# Tuning a two-helix minibinder against a CYTH domain protein

The target is a CYTH domain-containing protein from Bacillota: MNTEYEIRVLEIDKEKLIKKLEELGAEFKGDNEQKRYVYDIIPKEDGKWIRLRTNGRKTTLTYKNVVKTTIDGTKELEVEVSDFEKTNELLENMGIKSRGYQENKRTQYILNGVEIDIDSWPMIPTYVEIEGKNEEEVMNTLEILELPKDKVTTLDVDSVYKKYGIDLKDIKVLKFN

The starting binder has 65 residues: QQLSEEELDALARMLFRLGMALRRNKRRARDRGGDDDGERLDRAMEAVDKLFQMVLRMMARRRKQ

Structure prediction before any mutation:
Amino acid sequence: MNTEYEIRVLEIDKEKLIKKLEELGAEFKGDNEQKRYVYDIIPKEDGKWIRLRTNGRKTTLTYKNVVKTTIDGTKELEVEVSDFEKTNELLENMGIKSRGYQENKRTQYILNGVEIDIDSWPMIPTYVEIEGKNEEEVMNTLEILELPKDKVTTLDVDSVYKKYGIDLKDIKVLKFN
Amino acid sequence: QQLSEEELDALARMLFRLGMALRRNKRRARDRGGDDDGERLDRAMEAVDKLFQMVLRMMARRRKQ
């Protein structure tokens, strides 16, 4: 089982970072507006849920079932659907109302095989994710990009929100104005 | 007595791996619907993160000398 390595650098200057990435010959992979609804199954059961997700180009509806005996073997049944909002509306008319909605924006680059994702989320400053196959290439990329060390973190998104005084558990709808 | 550059690098990599492991454990707990260990995992993640930042700063200062 391969474990991917990821760090975040908080409070970056997006324009400056993009200029640096381009100077270094990074490959632009896209700009995406990402949106998702999450639903409980009926009746509600721990470890089983449904996600409707779009990146503006592709929309998927996914059933997930986390099986304790399988490390990475979450059973998934996924279909591509044509319309994000109409699919949510269809589910609501069937009595399946989402328990949450989130959106974020992602600008993606690849630099020497390392993924560089510039993420914007509501209510917090823009940050960048550096994701690679091992610690060394992630840490080397951090150095190459000359990003401030005092803003580096291994925390996940909800813990990042807490650094800004925001508890995501209290927010059912996380969207930009 | 100061840690060598090699020792700092090894420590940084260990803290990075530990941080990733803690994040995975938190995600698994959340996906199963359990929440009893969430606060303990959050505190551990924060502690590891602070140590990681400290080691990165020490390494950066050594390279400038």

The site includes the target's Glu4–Ile7 strand, a helix carrying Glu135, Glu136 and Met139, and the stretch from Val152 to Ser159. It mixes hydrophobic patches with many acidic side chains. All structures and binding outcomes here are computed, not measured.

Each mutant is compared with its parent, the best design so far. Residues belong to the binder unless assigned to the target.

## Arg23→Asp + Asp35→Lys + Gln53→His

What do two charge reversals and a histidine do? Predicted binding is far weaker, and no reliable pose emerges. Arg23 forms a salt bridge with target Glu6 and lies against target Asp156, so an aspartate may be repelled, though its effect is not isolated.

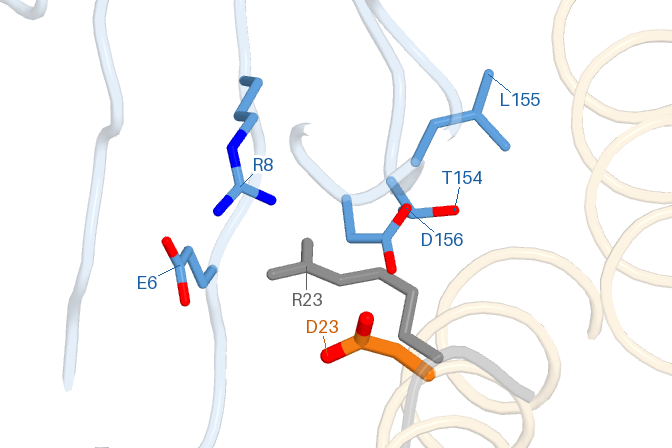
Arg23→Asp, with the old side chain gray, the new one orange, and target residues including Glu6, Arg8 and Asp156 blue. In every panel, a dashed line is a polar contact in that particular model; a bond that most other predictions lack is treated as absent in the text.

## Arg13→Tyr + Arg23→Tyr + Lys26→Asn

How does helix 1 fare with three basic residues made neutral? The mutant ranks far worse and cannot be placed with confidence. The original residues pair with target Glu136, Glu6, Asp156 and Asp158, so the loss of charge complementarity is a plausible cause.

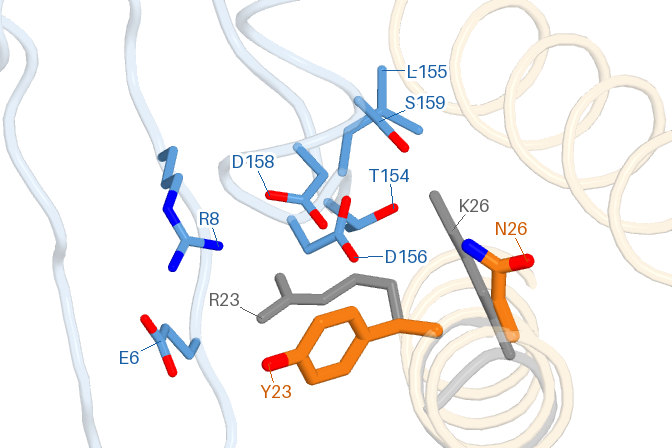
Arg23→Tyr and Lys26→Asn near target Glu6, Asp156 and Asp158.

## Asp9→Leu + Asp31→Ser + Asp42→Ile + Asp49→Lys

What follows from replacing four aspartates? Computed binding goes down sharply, leaving the pose uncertain. Asp49 is the most engaged of the four, hydrogen-bonding to target Thr153 and Thr154. A lysine side chain cannot accept hydrogen bonds, which may contribute.

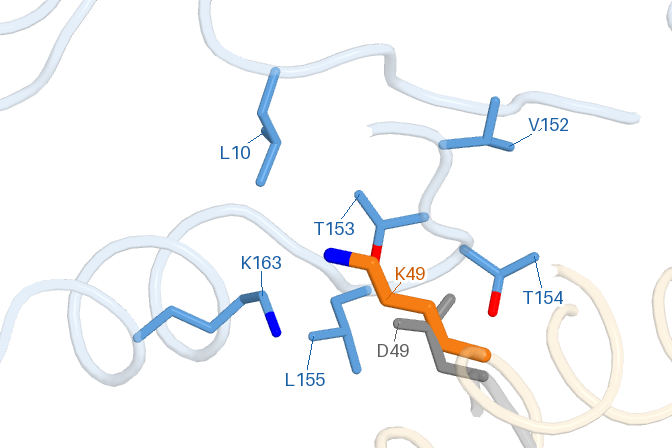
Asp49→Lys laid onto the parent's pose, near target Thr153, Thr154 and Lys163.

## Asp31→Leu + Arg32→Leu + Asp49→Gln + Leu56→Trp

What does a less charged, more hydrophobic surface bring? Predicted affinity is much lower, with no dependable pose. Glutamine may disturb Asp49's hydrogen bonds, and tryptophan may fit poorly where Leu56 meets target Val152, but the four effects cannot be separated.

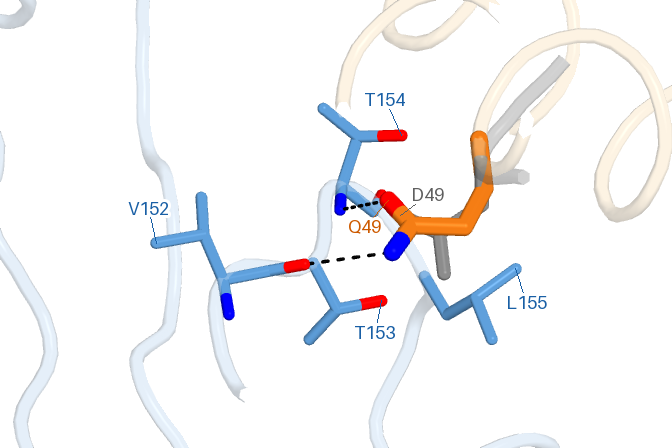
Asp49→Gln beside target Val152 through Leu155.

## Arg13→Leu + Phe16→Tyr + Arg17→His + Arg24→Asp

How does the complex respond to four changes along helix 1? The set is predicted to destabilize it greatly. The salt bridges from Arg13 and Arg17 to target Glu136 and Glu135 disappear. Tyr16 hydrogen-bonds to the backbone of target Glu6 but gives up phenylalanine's packing against target Ile7, Val138 and Met139. Its hydroxyl may suit that hydrophobic patch poorly.

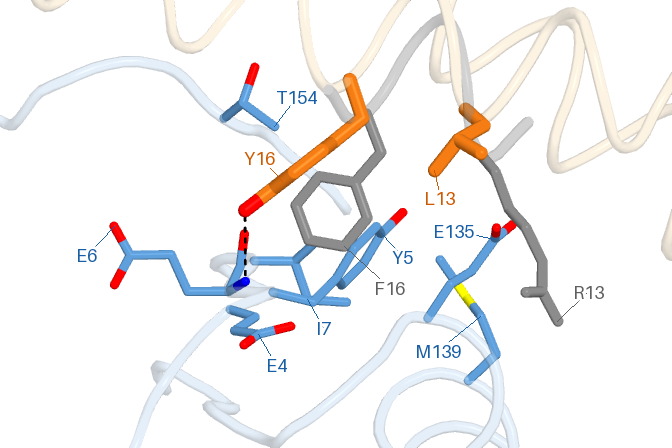
Phe16→Tyr and Arg13→Leu with target Tyr5, Glu6, Glu135 and Met139.

## Glu46→Leu + Gln53→His

Where does this pair on helix 2 rank? It ranks worse than the parent. Leu46 settles against target Leu155, while His53 keeps the hydrogen bond to target Val152's backbone and adds packing there and at target Asp150. These added contacts do not explain the decline.

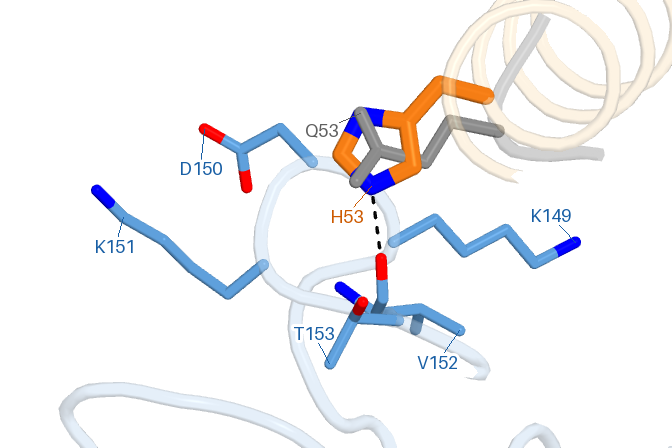
Gln53→His near target Asp150 and Val152.

## Asn25→Gln + Arg27→Lys + Asp31→Arg

What comes of two conservative swaps and a charge reversal? Predicted binding is essentially unchanged, and the parent stays. Positions 25 and 27 make no lasting target contact before or after, and position 31 trades target Trp49 for Val66.

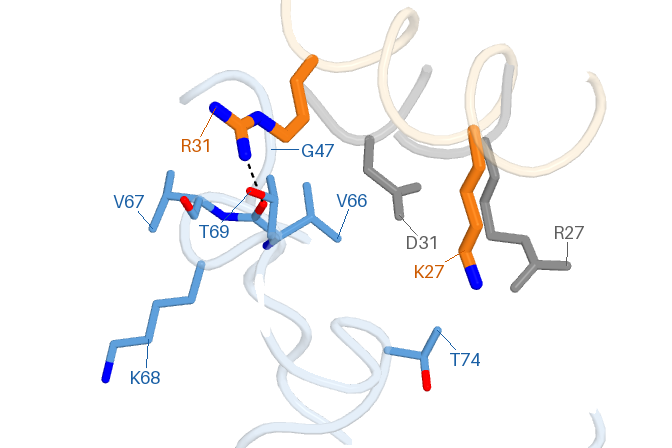
Asp31→Arg and Arg27→Lys with target Gly47 and Val66, the parent laid onto the new pose.

## Ala21→Arg + Val55→Ala

What happens when one side chain grows and another shrinks? Computed binding goes up, and both mutations are carried forward. Neither position touches the target consistently in either design, so direct contacts give no explanation. Extra positive charge might help near an acidic surface.

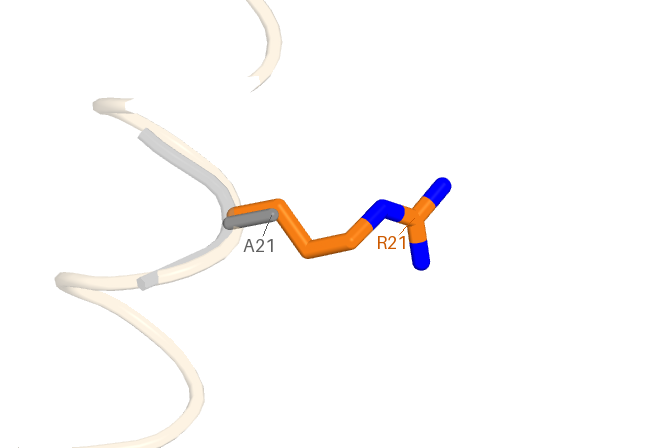
Ala21→Arg, with no target residue close enough to draw.

## Arg13→Glu + Arg27→Lys

How does the binder fare with these two arginines replaced? Its predicted affinity is far lower. Glu13 loses arginine's salt bridge to target Glu136 and brings a like charge close to target Glu135. Position 13 is the likelier cause, since Lys27 makes no regular contact and also appears in the earlier neutral mutant.

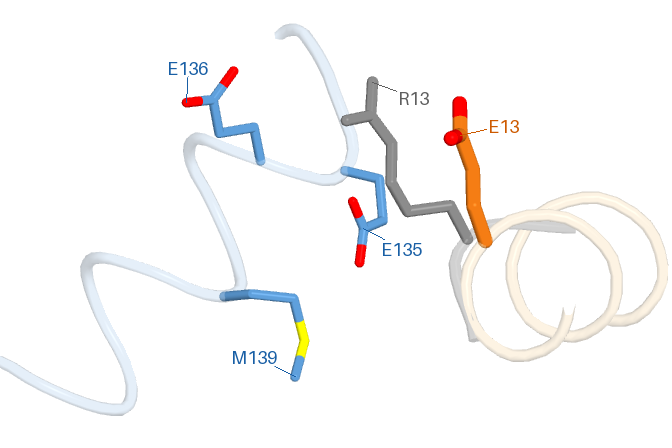
Arg13→Glu beside target Glu135, Glu136 and Met139.

## Phe16→Leu + Arg23→Asn + Asp42→Gln

What is the effect of removing a ring and two charges? The combination is predicted to stabilize the complex and becomes the parent. The pose shifts: Leu16 rests on target Met139 and Val152, while Met20 reaches target Ile7 and Glu135, former partners of Phe16.

Asn23 keeps the hydrogen bond to target Thr154's backbone, and Gln42 bonds to target Ser159. Each gives up a salt bridge but also escapes a like charge, target Arg8 and Asp158 respectively. Both repacking and reduced repulsion may contribute.

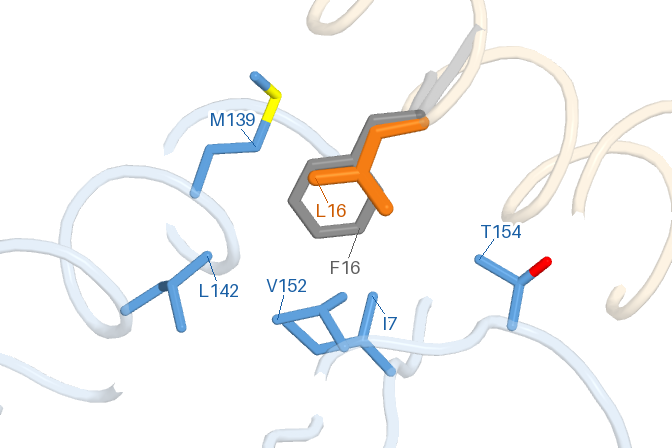
Phe16→Leu with target Ile7, Met139 and Val152, the previous parent laid onto the new pose.

## Arg13→Tyr + Arg27→Ser + Glu46→Lys + Asp49→Leu

How do changes at four charged positions play out? Predicted binding is much weaker, and the binder has no trustworthy placement. In the parent, Arg27 now pairs with target Glu6, and Asp49 bonds to target Thr153 and Lys163. Leucine can replace neither of Asp49's bonds. Every mutant lacking Asp49 ranks far worse, though always with other mutations present.

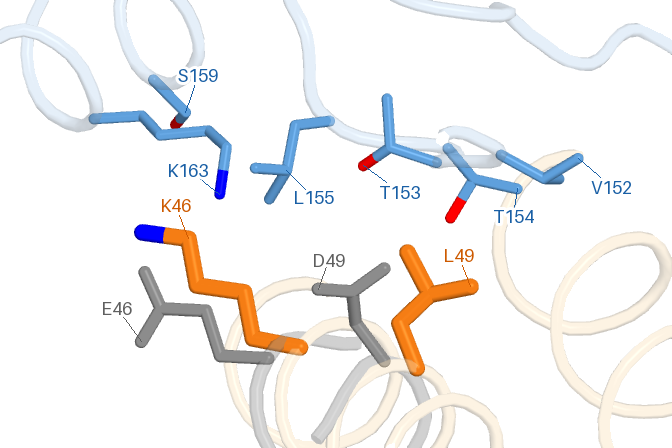
Asp49→Leu and Glu46→Lys near target Thr153, Leu155 and Lys163.

## Arg17→Ser + Leu56→Tyr

Which way do a serine and a tyrosine move computed binding? It goes down. Ser17 hydrogen-bonds to target Glu135 but lacks arginine's packing against that residue and target Met139. Tyr56 meets the same target residues as leucine, Lys149 and Asp150. The shortening at position 17 may matter, as may the salt bridge lost between Lys26 and target Asp156.

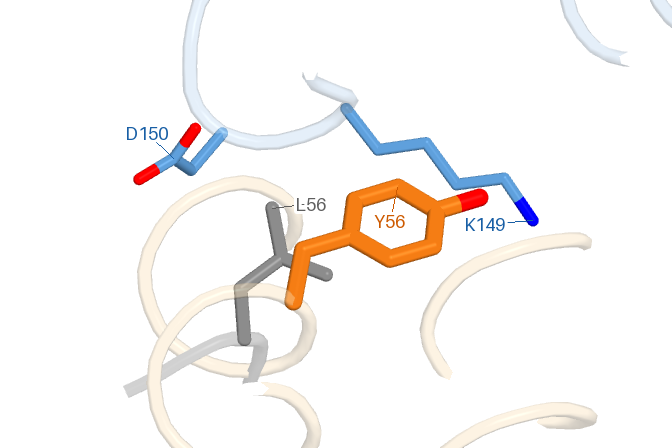
Leu56→Tyr beside target Lys149 and Asp150.

## Arg32→Ser + Met45→Trp

What results from a small residue at 32 and a bulky one at 45? Predicted affinity is lower. Position 32 only grazes the target either way. Trp45 spreads across target Thr154 to Asp156 and adds hydrogen bonds, but Leu16 leaves target Val152 and Arg27 loses its salt bridge to target Glu6. The large ring may gain local contacts at the expense of the wider fit.

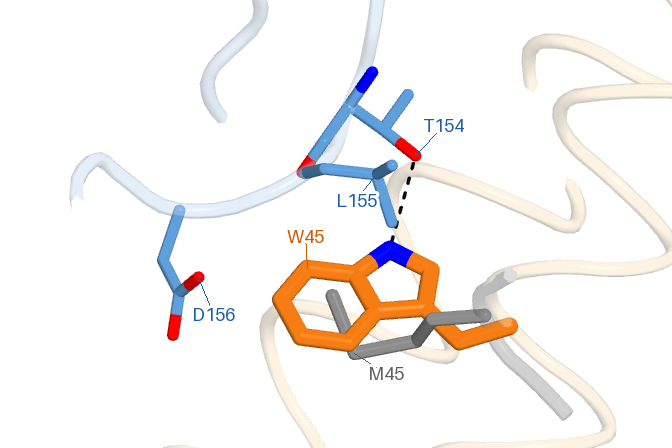
Met45→Trp with target Thr154, Leu155 and Asp156.

## Gly34→Asp + Asp35→Lys + Leu51→Ala + Gln53→His

How does this set in the loop and helix 2 compare? It ranks better, and all four mutations are kept. Only position 53 contacts the target steadily: histidine retains the bond to target Val152's backbone and adds packing and a backbone hydrogen bond at target Asp150. That may help, but Gln53→His also occurs in two lower-ranking mutants, so it cannot take the credit alone.

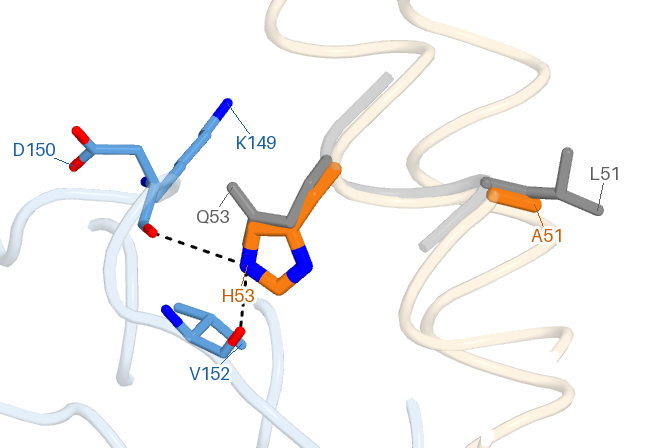
Gln53→His and Leu51→Ala with target Lys149, Asp150 and Val152.

## Asp9→Asn + Arg21→Leu + Arg27→Gln + His53→Phe

What does reducing polarity at these four positions do? It is predicted to destabilize the complex substantially, and the pose moves. In this parent Arg21 pairs with target Glu135 and Arg27 with target Glu6, and both bridges vanish. Phe53 still lies against target Asp150 but cannot make histidine's hydrogen bonds. These polar losses probably add up.

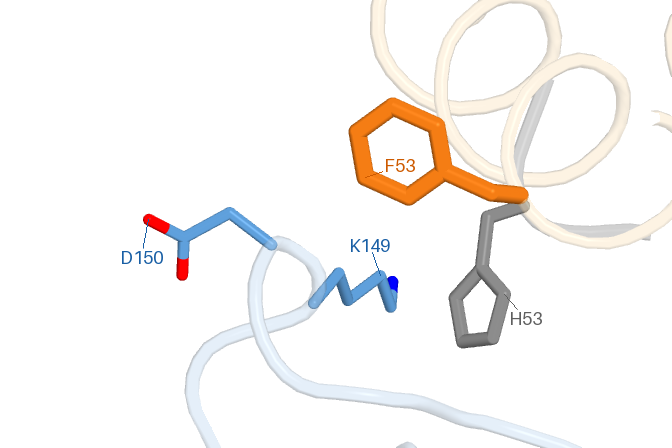
His53→Phe near target Lys149 and Asp150, the parent laid onto the new pose.

## Met20→Gln + Arg24→Pro + Gln42→Met + Glu46→Asp

What is the outcome of these two changes in each helix? Computed binding falls steeply, and the binder shifts. Gln20 hydrogen-bonds to target Glu6's backbone but loses methionine's contacts with target Ile7, Val138 and Met139. Pro24 drops the packing against target Glu4 and Tyr5 and may distort helix 1, since proline lacks a backbone NH. Met42 loses the bond to target Ser159, while position 46 stays marginal.

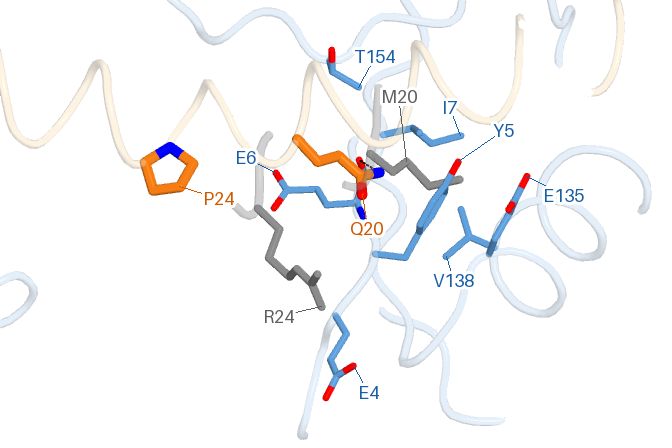
Met20→Gln and Arg24→Pro near target Glu4, Tyr5, Ile7 and Val138.

## The final design

The best design carries Phe16→Leu + Ala21→Arg + Arg23→Asn + Gly34→Asp + Asp35→Lys + Asp42→Gln + Leu51→Ala + Gln53→His + Val55→Ala. Its predicted binding is far stronger than the starting binder's, and its interface is modelled with confidence.

Final sequence: QQLSEEELDALARMLLRLGMRLNRNKRRARDRGDKDDGERLQRAMEAVDKAFHMALRMMARRRKQ

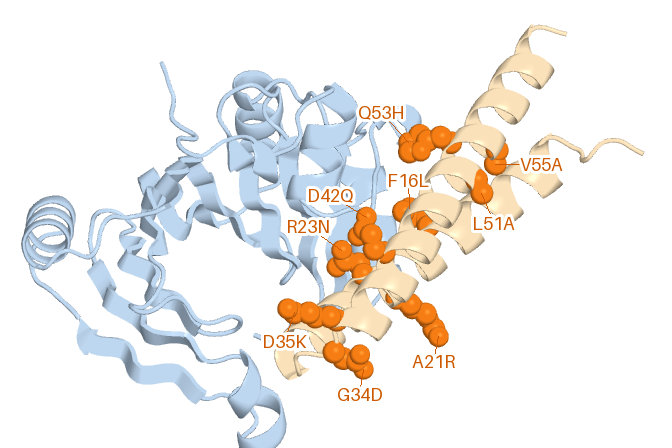
The final complex, with the target pale blue, the binder pale orange, and side chains that differ from the start as orange spheres.

## What this target wants

Because mutations come in groups, preferences at single positions are inferences. The predictions favor a hydrophobic center: Leu16 and Met20 cover target Ile7, Val138, Met139 and Val152 between them, while Met45 meets target Leu155 and Phe52 meets target Val152.

Around that center, they favor long basic side chains at positions 13, 17, 21, 26, 27 and 28, facing the target's acids. They also favor hydrogen-bonding groups along target Asp150 to Ser159: neutral amides at 23 and 42, aspartate at 49 and, in this background, histidine at 53.

The predictions argue against acids at 13 or 23, stripping positive charge from helix 1, replacing Asp49, and combining a polar residue at 20 with proline at 24. Mutants with bulky aromatics at 45 or 56 also rank worse, so extra contact at one position is no guarantee of stronger predicted binding.